The target is a DUF4442 domain-containing protein from a Xanthomonadales bacterium, and the sequence used here may be a single domain of it. Its site combines a hydrophobic patch with a border rich in lysine and arginine.

Target sequence: MSQNSESPGEKILATWKKLKDKPFGKYMFSRGVGKMAPYTGSIKALFTDLRPGYCRAFLKERKANKNHLNSIHAIALVNFGEVTSGLAVLSGMPSQVRGIVTQLEMEYIKKAKGNLTAECICDIPQVTDKLNYIVTTTIKDSSAEVVAIGTFHWLLSVRET

Starting design, an 80-residue minibinder: GPNFFPYDEDMQAFFKDLGISREEFDDVMRDLQADFENDDPEDVEMEPDFDDDEEDGREIMTITLRNKKTGKTRRRRVKV

Co-folded model of the target and the binder:
């Protein structure tokens, strides 16, 4: 029998729209992402803007996110870029489309110190069966200088109806 | 005491999940708002966020009030 469930992206976007203008809404949304995906939530990213094909997120410099050189850990940056890209891509997908990252690359440009902002902007492609879709998240410091660029290969596929 | 932000059903459910009483929340907000009582409310923004690592196994929420015109800022940390 066909299965019909709200896509992760549609549920994510609907939740964002319900919460974004409330006093604690962005924090509640961000905490919720971490509850659904505990590893992802370990970095404690705060999502500040979300719409189809766009996500912006904020990451405070936290002891748990730092490496032994007092910079934000390279793997925390991967996590930060991946979740930002996932929200940008999936929030633009219809109910039958799901996605998973199959490959990623990170370019580390300068030491990641202080509070960071991640942005991902992408077009919303049409997915008829499967699509390998490549998107880029740019991570900047508080001086708006790029500290890292992540490239994420999303396999988008249509679920059985 | 006064509530700066009215609660709705979603907010009530959220704070129940956090394990913070309404009274505890009201006390935190009253303390934060005391330094802003003479400010234009349209100029004051509230910014909740994650902050430090867990303390005693509990997540920390930081609530910041900032006057966007003057830059005046006050923060309180809440274990959740």
């Amino acid at each position: 029998m066909s299965q019909n469930s709200e896509s992760p992206g549609e549920k994510i976007l609907a939740t964002w729209k319900k919460l974004k203008d409330k006093p604690f809404g962005k924090y509640m949304f961000s905490r919720g992402v971490g509850k659904m995906a505990p590893y992802t939530g370990s970095i404690k990213a705060l999502f500040t803007d979300l719409r189809p094909g766009y996500c912006r997120a904020f990451l405070k410099e936290r002891k748990a996110n730092k490496n032994h050189l007092n910079s934000i850990h390279a793997i925390a940056l991967v996590n930060f870029g991946e979740v930002t890209s996932g929200l940008a891509v999936l929030s633009g997908m219809p109910s039958q489309v799901r996605g998973i990252v199959t490959q990623l690359e990170m370019e580390y440009i300068k030491k990641a110190k202080g509070n960071l902002t991640a942005e991902c902007i992408c077009d919303i492609p049409q997915v008829t069966d499967k699509l390998n879709y490549i998107v880029t998240t740019t991570i900047k410091d508080s001086s708006a200088e790029v500290v890292a660029i992540g490239t994420f290969h999303w396999l988008l596929s249509v679920r059985e109806t | 005491g006064p509530n700066f932000f009215p609660y709705d059903e979603d907010m009530q459910a959220f704070f129940k999940d956090l394990g913070i009483s309404r009274e505890e929340f009201d006390d935190v907000m009253r303390d934060l708002q005391a330094d802003f009582e003479n400010d234009d409310p349209e100029d004051v923004e509230m910014e909740p966020d994650f902050d430090d690592d867990e303390e005693d196994g509990r997540e920390i929420m930081t609530i910041t009030l900032r006057n966007k015109k003057t830059g005046k800022t006050r923060r309180r940390r809440v274990k959740v």

The patch runs from the target's loop residues P23 and F24 into a helix carrying Y27 and M28. Around it stand K18, K22, R31, K44, K60, R62 and K63. The binder meets this surface with its first helix and two strands. All structures here are computed, and every change in binding reflects how a structure prediction model rates the interface, with nothing measured. Each trial mutates the baseline, the best binder so far.

Trial 1 pairs F14→N with D53→R, and predicted affinity falls. In the baseline, the binder's F14 reaches from the first helix to the target's Y27 and M28, while D53 on the first strand rests against the target's K63. The variant cannot be placed reliably, so its contacts are unknown. A polar amide on a greasy patch could be costly, as could a positive charge beside lysine.

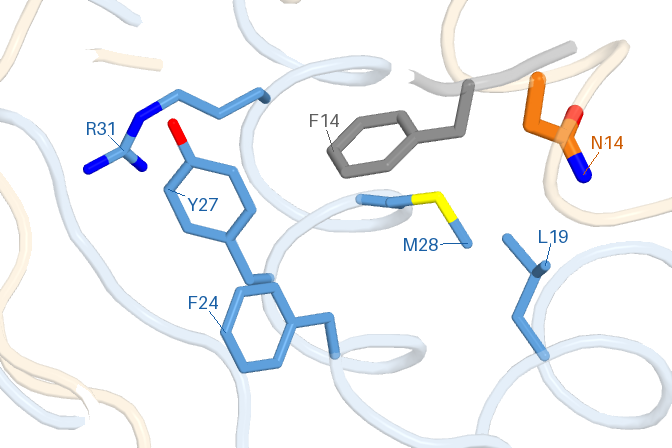
F14→N beside the target's F24, Y27 and M28, with the old side chain gray, the new one orange and target residues blue. In every panel, a dashed line is a polar contact in that particular model; the description keeps to bonds found in a majority of the models.

Trial 2, F14→K with F50→Y, ranks lower. The binder's F50, on the first strand, ordinarily lies against the target's Y27, S30, R31, K44 and A45. Tyrosine adds a hydroxyl to that crowded spot, and lysine brings charge to the hydrophobic patch. With no dependable model of the complex, neither can be singled out.

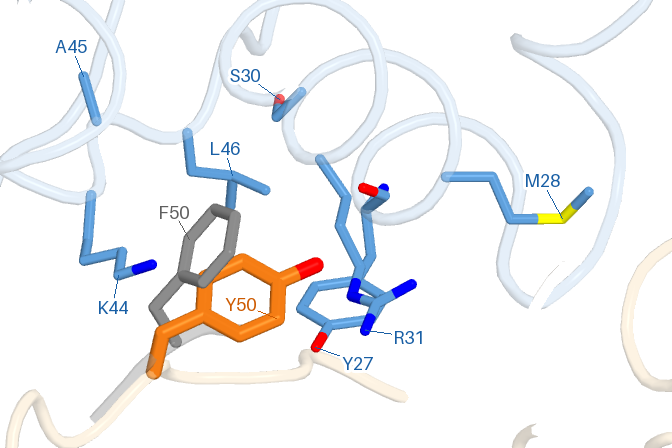
F50→Y, overlaid on the baseline's pose, near the target's Y27, R31 and K44.

Combining F14→S and E59→V in trial 3 is expected to reduce affinity sharply. The binder's E59, on the second strand, had hydrogen-bonded to the target's Y27 and formed salt bridges with R31 and K44. Valine can do neither, and serine offers little of phenylalanine's surface. The variant's placement is uncertain, but both losses plausibly matter.

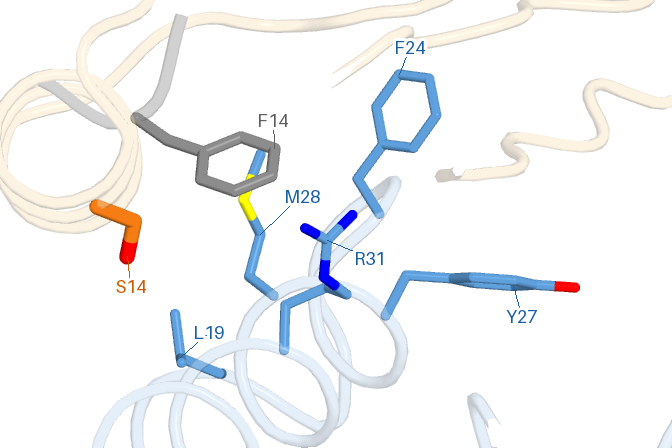
F14→S near the target's F24, Y27, M28 and R31.

With F5→Y and F14→H, trial 4 is predicted to bind worse. The binder's F5 sits in the opening loop against the target's P23. Both replacements keep a ring but add polarity, and the binding mode is unresolved. Four different substitutions at position 14 have now accompanied a decline, which suggests that its nonpolar ring matters, although none was tested alone.

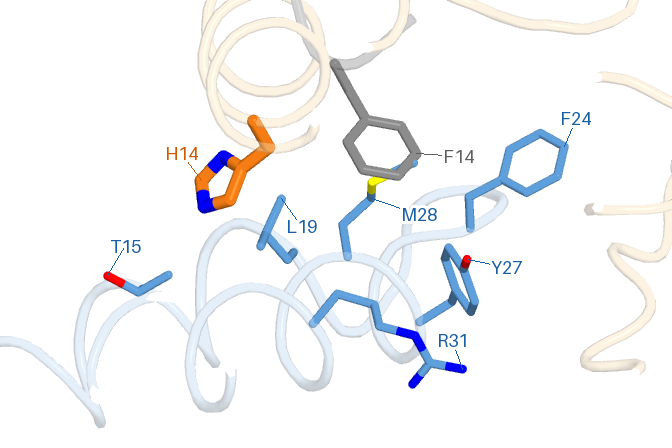
F14→H near the target's L19, F24, Y27 and M28.

Trial 5 introduces D35→G and M46→V, and predicted affinity rises. The binder's loop position 35 has no lasting target contact either way. On the first strand, valine covers the target's P23 and F24 as methionine did. Further along, the binder's D49 gains contact with the target's F58, and D52 hydrogen-bonds to the backbone of the target's K63. Valine favors strands and may steady this one. Both mutations enter the baseline.

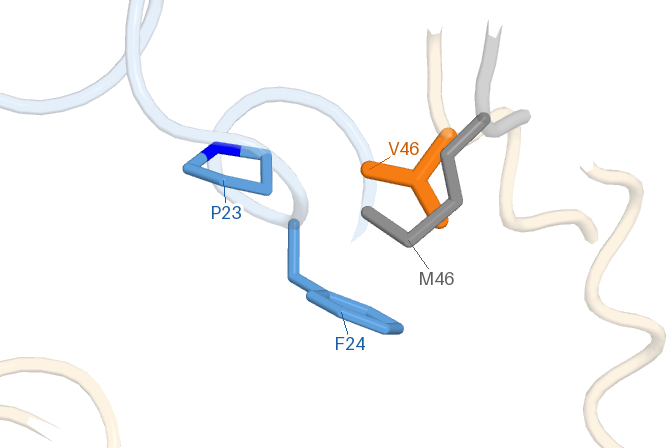
M46→V beside the target's P23 and F24.

In trial 6, D39→N and I63→V rank lower. The binder's loop position 39 stays clear of the target, and position 63, on the second strand, still touches the target's F24. Valine is one carbon smaller and may fit that ring less closely. A salt bridge between the binder's D53 and the target's R62 also disappears.

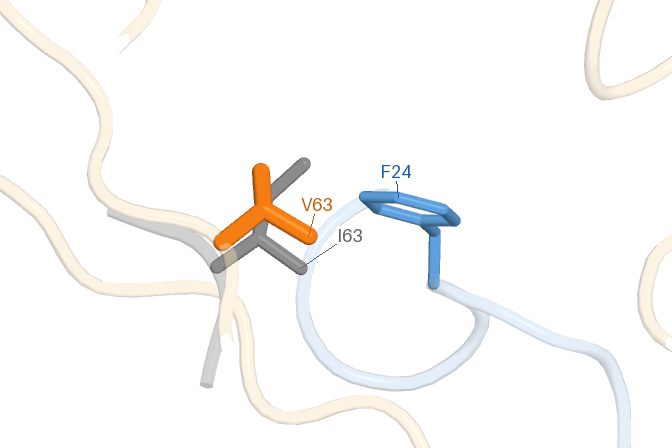
I63→V next to the target's F24.

Predicted affinity falls with M11→I and F25→M in trial 7. In the binder's first helix, M11 lay against the target's F24, whereas isoleucine contacts M28 instead. In the second helix, F25 only grazed that same F24, and methionine makes no consistent contact. The binder's E59 also loses its hydrogen bond to the target's Y27. Leaving F24 less covered is a plausible cause.

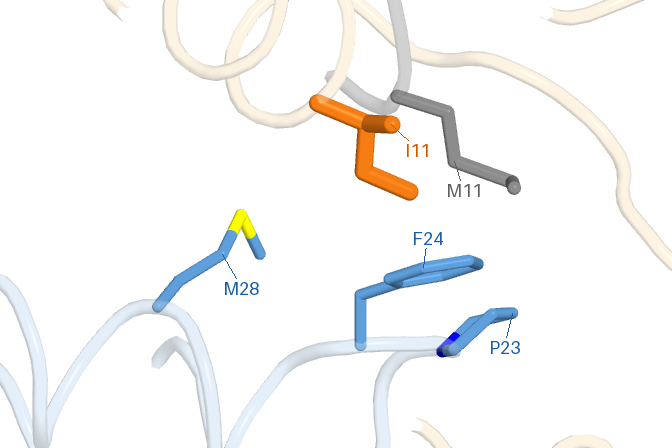
M11→I near the target's P23, F24 and M28.

Trial 8 makes P48→D and F50→W on the first strand, and predicted affinity holds about level. Proline lay on the target's F24 and Y27, while aspartate contacts K26. Tryptophan keeps most of phenylalanine's neighbors and adds a backbone hydrogen bond with the target's Y27. The binder's first helix gains contacts, but its strand loses hydrogen bonds to the target's R62 and K63. These changes may cancel, and the baseline stays.

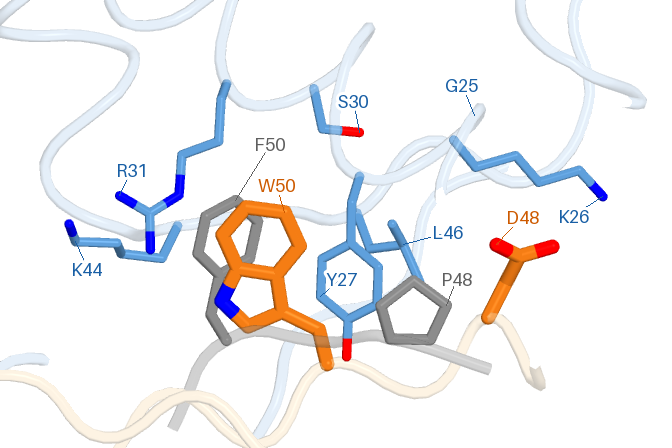
F50→W and P48→D among the target's K26, Y27, R31 and K44.

T62→I and I63→L, neighbors on the second strand, are predicted to bind worse in trial 9. The binder's position 62 still just brushes the target's K60, and leucine still meets the target's F24. The contacts explain little, with only the binder's D49 slipping off the target's F58. Together with trial 6, the result hints that isoleucine's shape suits position 63.

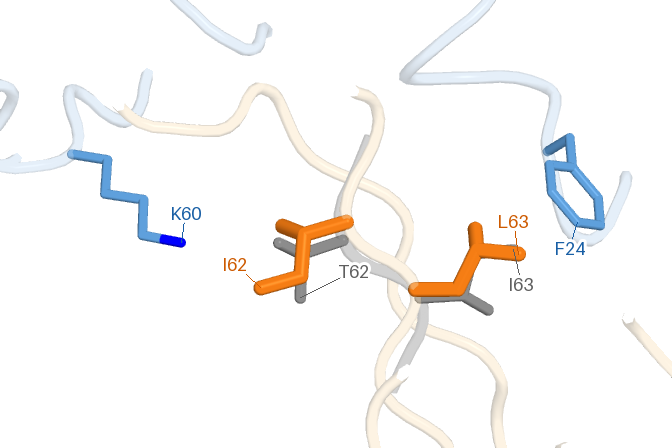
I63→L and T62→I with the target's F24 and K60.

Trial 10 brings F50→H and E59→S, and predicted affinity drops steeply. No trustworthy pose emerges. Histidine is more polar than the ring that lay along the target's Y27 and R31, and serine is too short and uncharged to replace glutamate's salt bridges to the target's R31 and K44. The pair probably weakens two adjoining anchors at once.

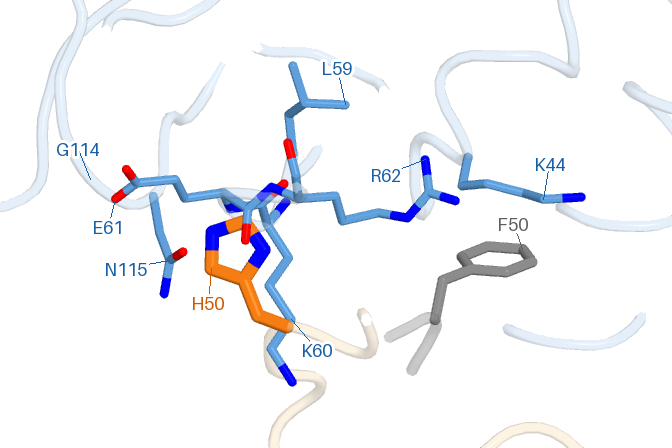
F50→H, superimposed on the baseline's pose, near the target's K44, K60 and R62.

F15→E with E59→F ranks far lower in trial 11. The binder's F15, in the first helix, had pressed on the target's F24. The mutations put an acid where a ring suited the surface, and a ring where an acid paired with the target's R31 and K44. The variant's contacts cannot be read with confidence, but all three replacements of E59 have removed its charge and accompanied large declines.

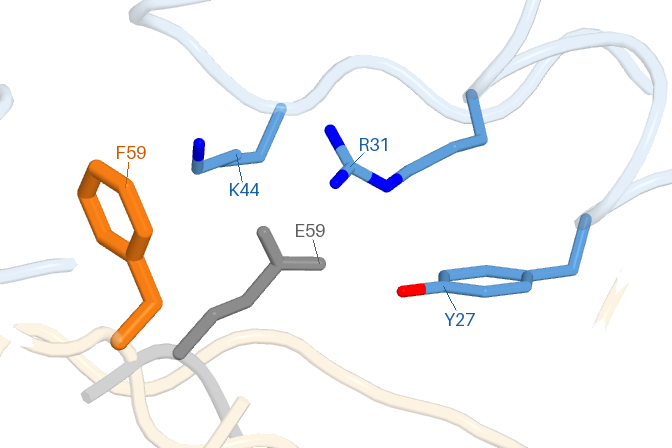
E59→F beside the target's Y27, R31 and K44.

In trial 12, F5→M and D52→Y are expected to enhance affinity greatly. Where phenylalanine touched only the target's P23, flexible methionine reaches F24 too. On the first strand, tyrosine gives up aspartate's hydrogen bond to the target's K63 backbone and lies against K44 and R62, whose long side chains can support a ring. The binder's D10 also gains the target's L19 and M28, and its F14 gains R31, though these contacts appeared in trial 8 without a net benefit. Either mutation could be responsible, and both carry forward.

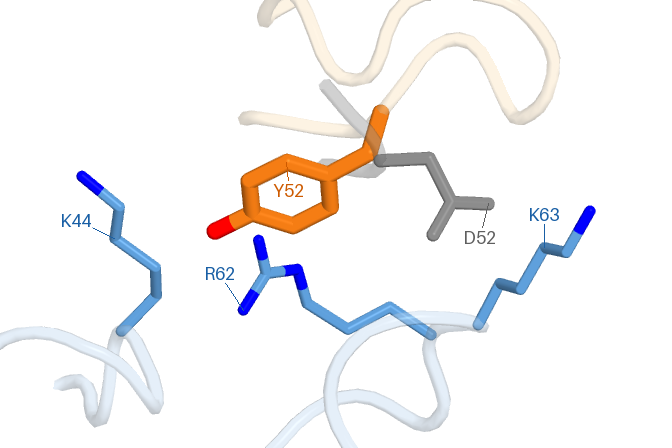
D52→Y near the target's K44, R62 and K63.

Trial 13 follows with D51→Q and Y52→T, and predicted affinity rises. Glutamine surrenders aspartate's salt bridge to the target's K60, keeping only slight contact. Threonine trades tyrosine's packing for a hydrogen bond to the target's R62, and the binder's E59 gains a salt bridge with the target's K44. Both new residues suit a strand better than aspartate does, which may help. Evidently position 52 needs no ring, and this variant becomes the baseline.

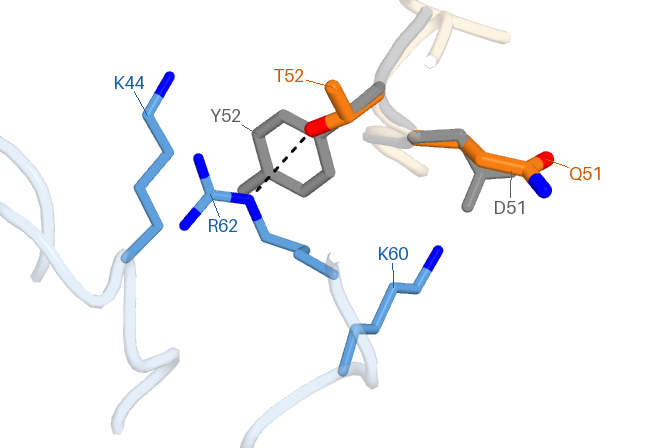
Y52→T and D51→Q near the target's K44, K60 and R62.

L18→Q and E54→D leave the ranking essentially unchanged in trial 14. In the first helix, leucine scarcely reached the target's R31, and glutamine now hydrogen-bonds to it, while the binder's F14 loses contact with that arginine. At loop position 54, the shorter acid keeps the hydrogen bond to the target's K63 backbone. The added bond brings no net predicted gain, so neither mutation is kept.

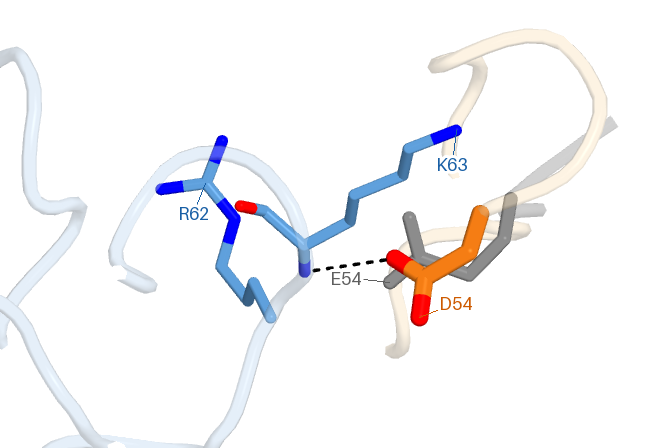
E54→D beside the target's R62 and K63.

Trial 15, M11→F with M61→F, is predicted to bind much worse. The ring at position 11 retains the target's F24 and M28 and adds P23. On the second strand, however, methionine had touched the target's F24, and phenylalanine finds no stable contact. The binder's P48 also leaves the target's P23. Two rigid rings may fit this cluster less well than two flexible chains.

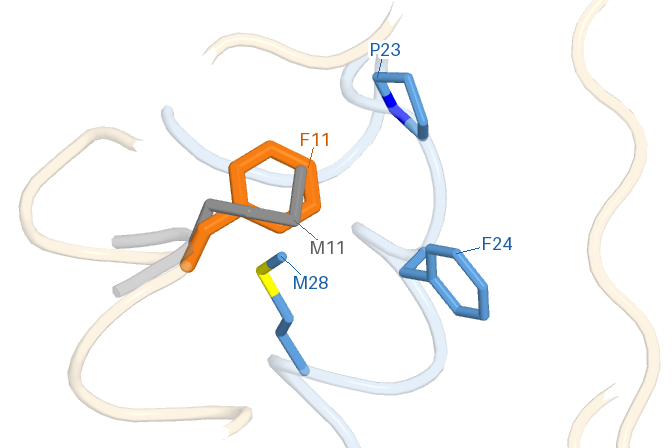
M11→F near the target's P23, F24 and M28.

For L18→Y and F50→W in trial 16, predicted affinity falls a long way. The binder's L18 was at the fringe of the target's R31, and F50 lay against the target's F24, Y27 and R31. The variant has no reliable pose. Tryptophan was tolerated in trial 8, so the cause may be the tyrosine, the combined bulk around R31, or the different surrounding sequence.

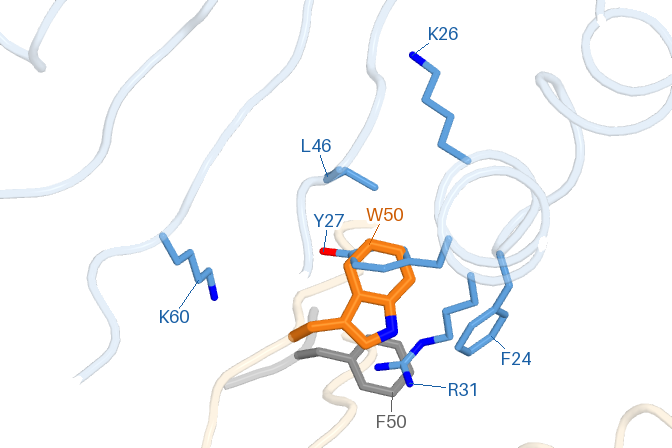
F50→W, placed on the baseline's pose, near the target's F24, Y27 and R31.

The best design overall comes from trial 13. It carries F5→M, D35→G, M46→V, D51→Q and D52→T relative to the start, and is predicted to bind far better, with a confidently modelled interface.

Final sequence: GPNFMPYDEDMQAFFKDLGISREEFDDVMRDLQAGFENDDPEDVEVEPDFQTDEEDGREIMTITLRNKKTGKTRRRRVKV

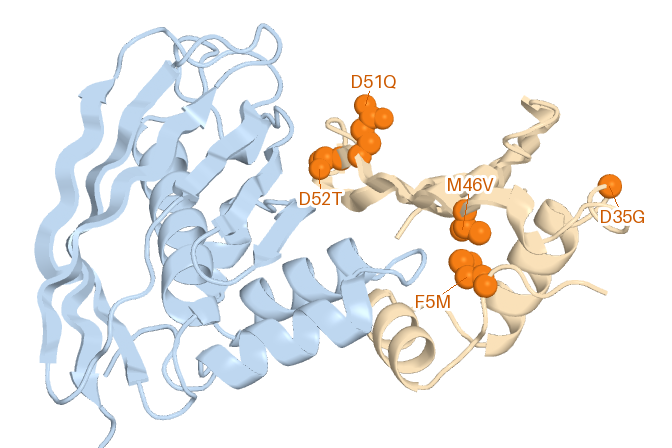
The final complex, with the target pale blue, the binder pale orange and side chains that differ from the start as orange spheres.

The predictions favor a close nonpolar cover over the target's P23, F24, Y27 and M28. The binder supplies it with phenylalanines at 14, 15 and 50, flexible methionines at 5, 11 and 61, and compact V46, P48 and I63. Around that core, they favor acids facing the target's positive border: the binder's E59 with R31 and K44 above all, along with D8 with K22, D10 with K18 and K22, D17 with K35, and D49 with K60. Neutral polar residues serve well at binder positions 51 and 52.

Since every mutation came with a partner, the cautions are inferences. The predictions argue against polar or charged replacements at binder positions 14 and 15, removing the acid at 59, reshaping the isoleucine at 63, and introducing large rings together at 11 and 61 or at 18 and 50.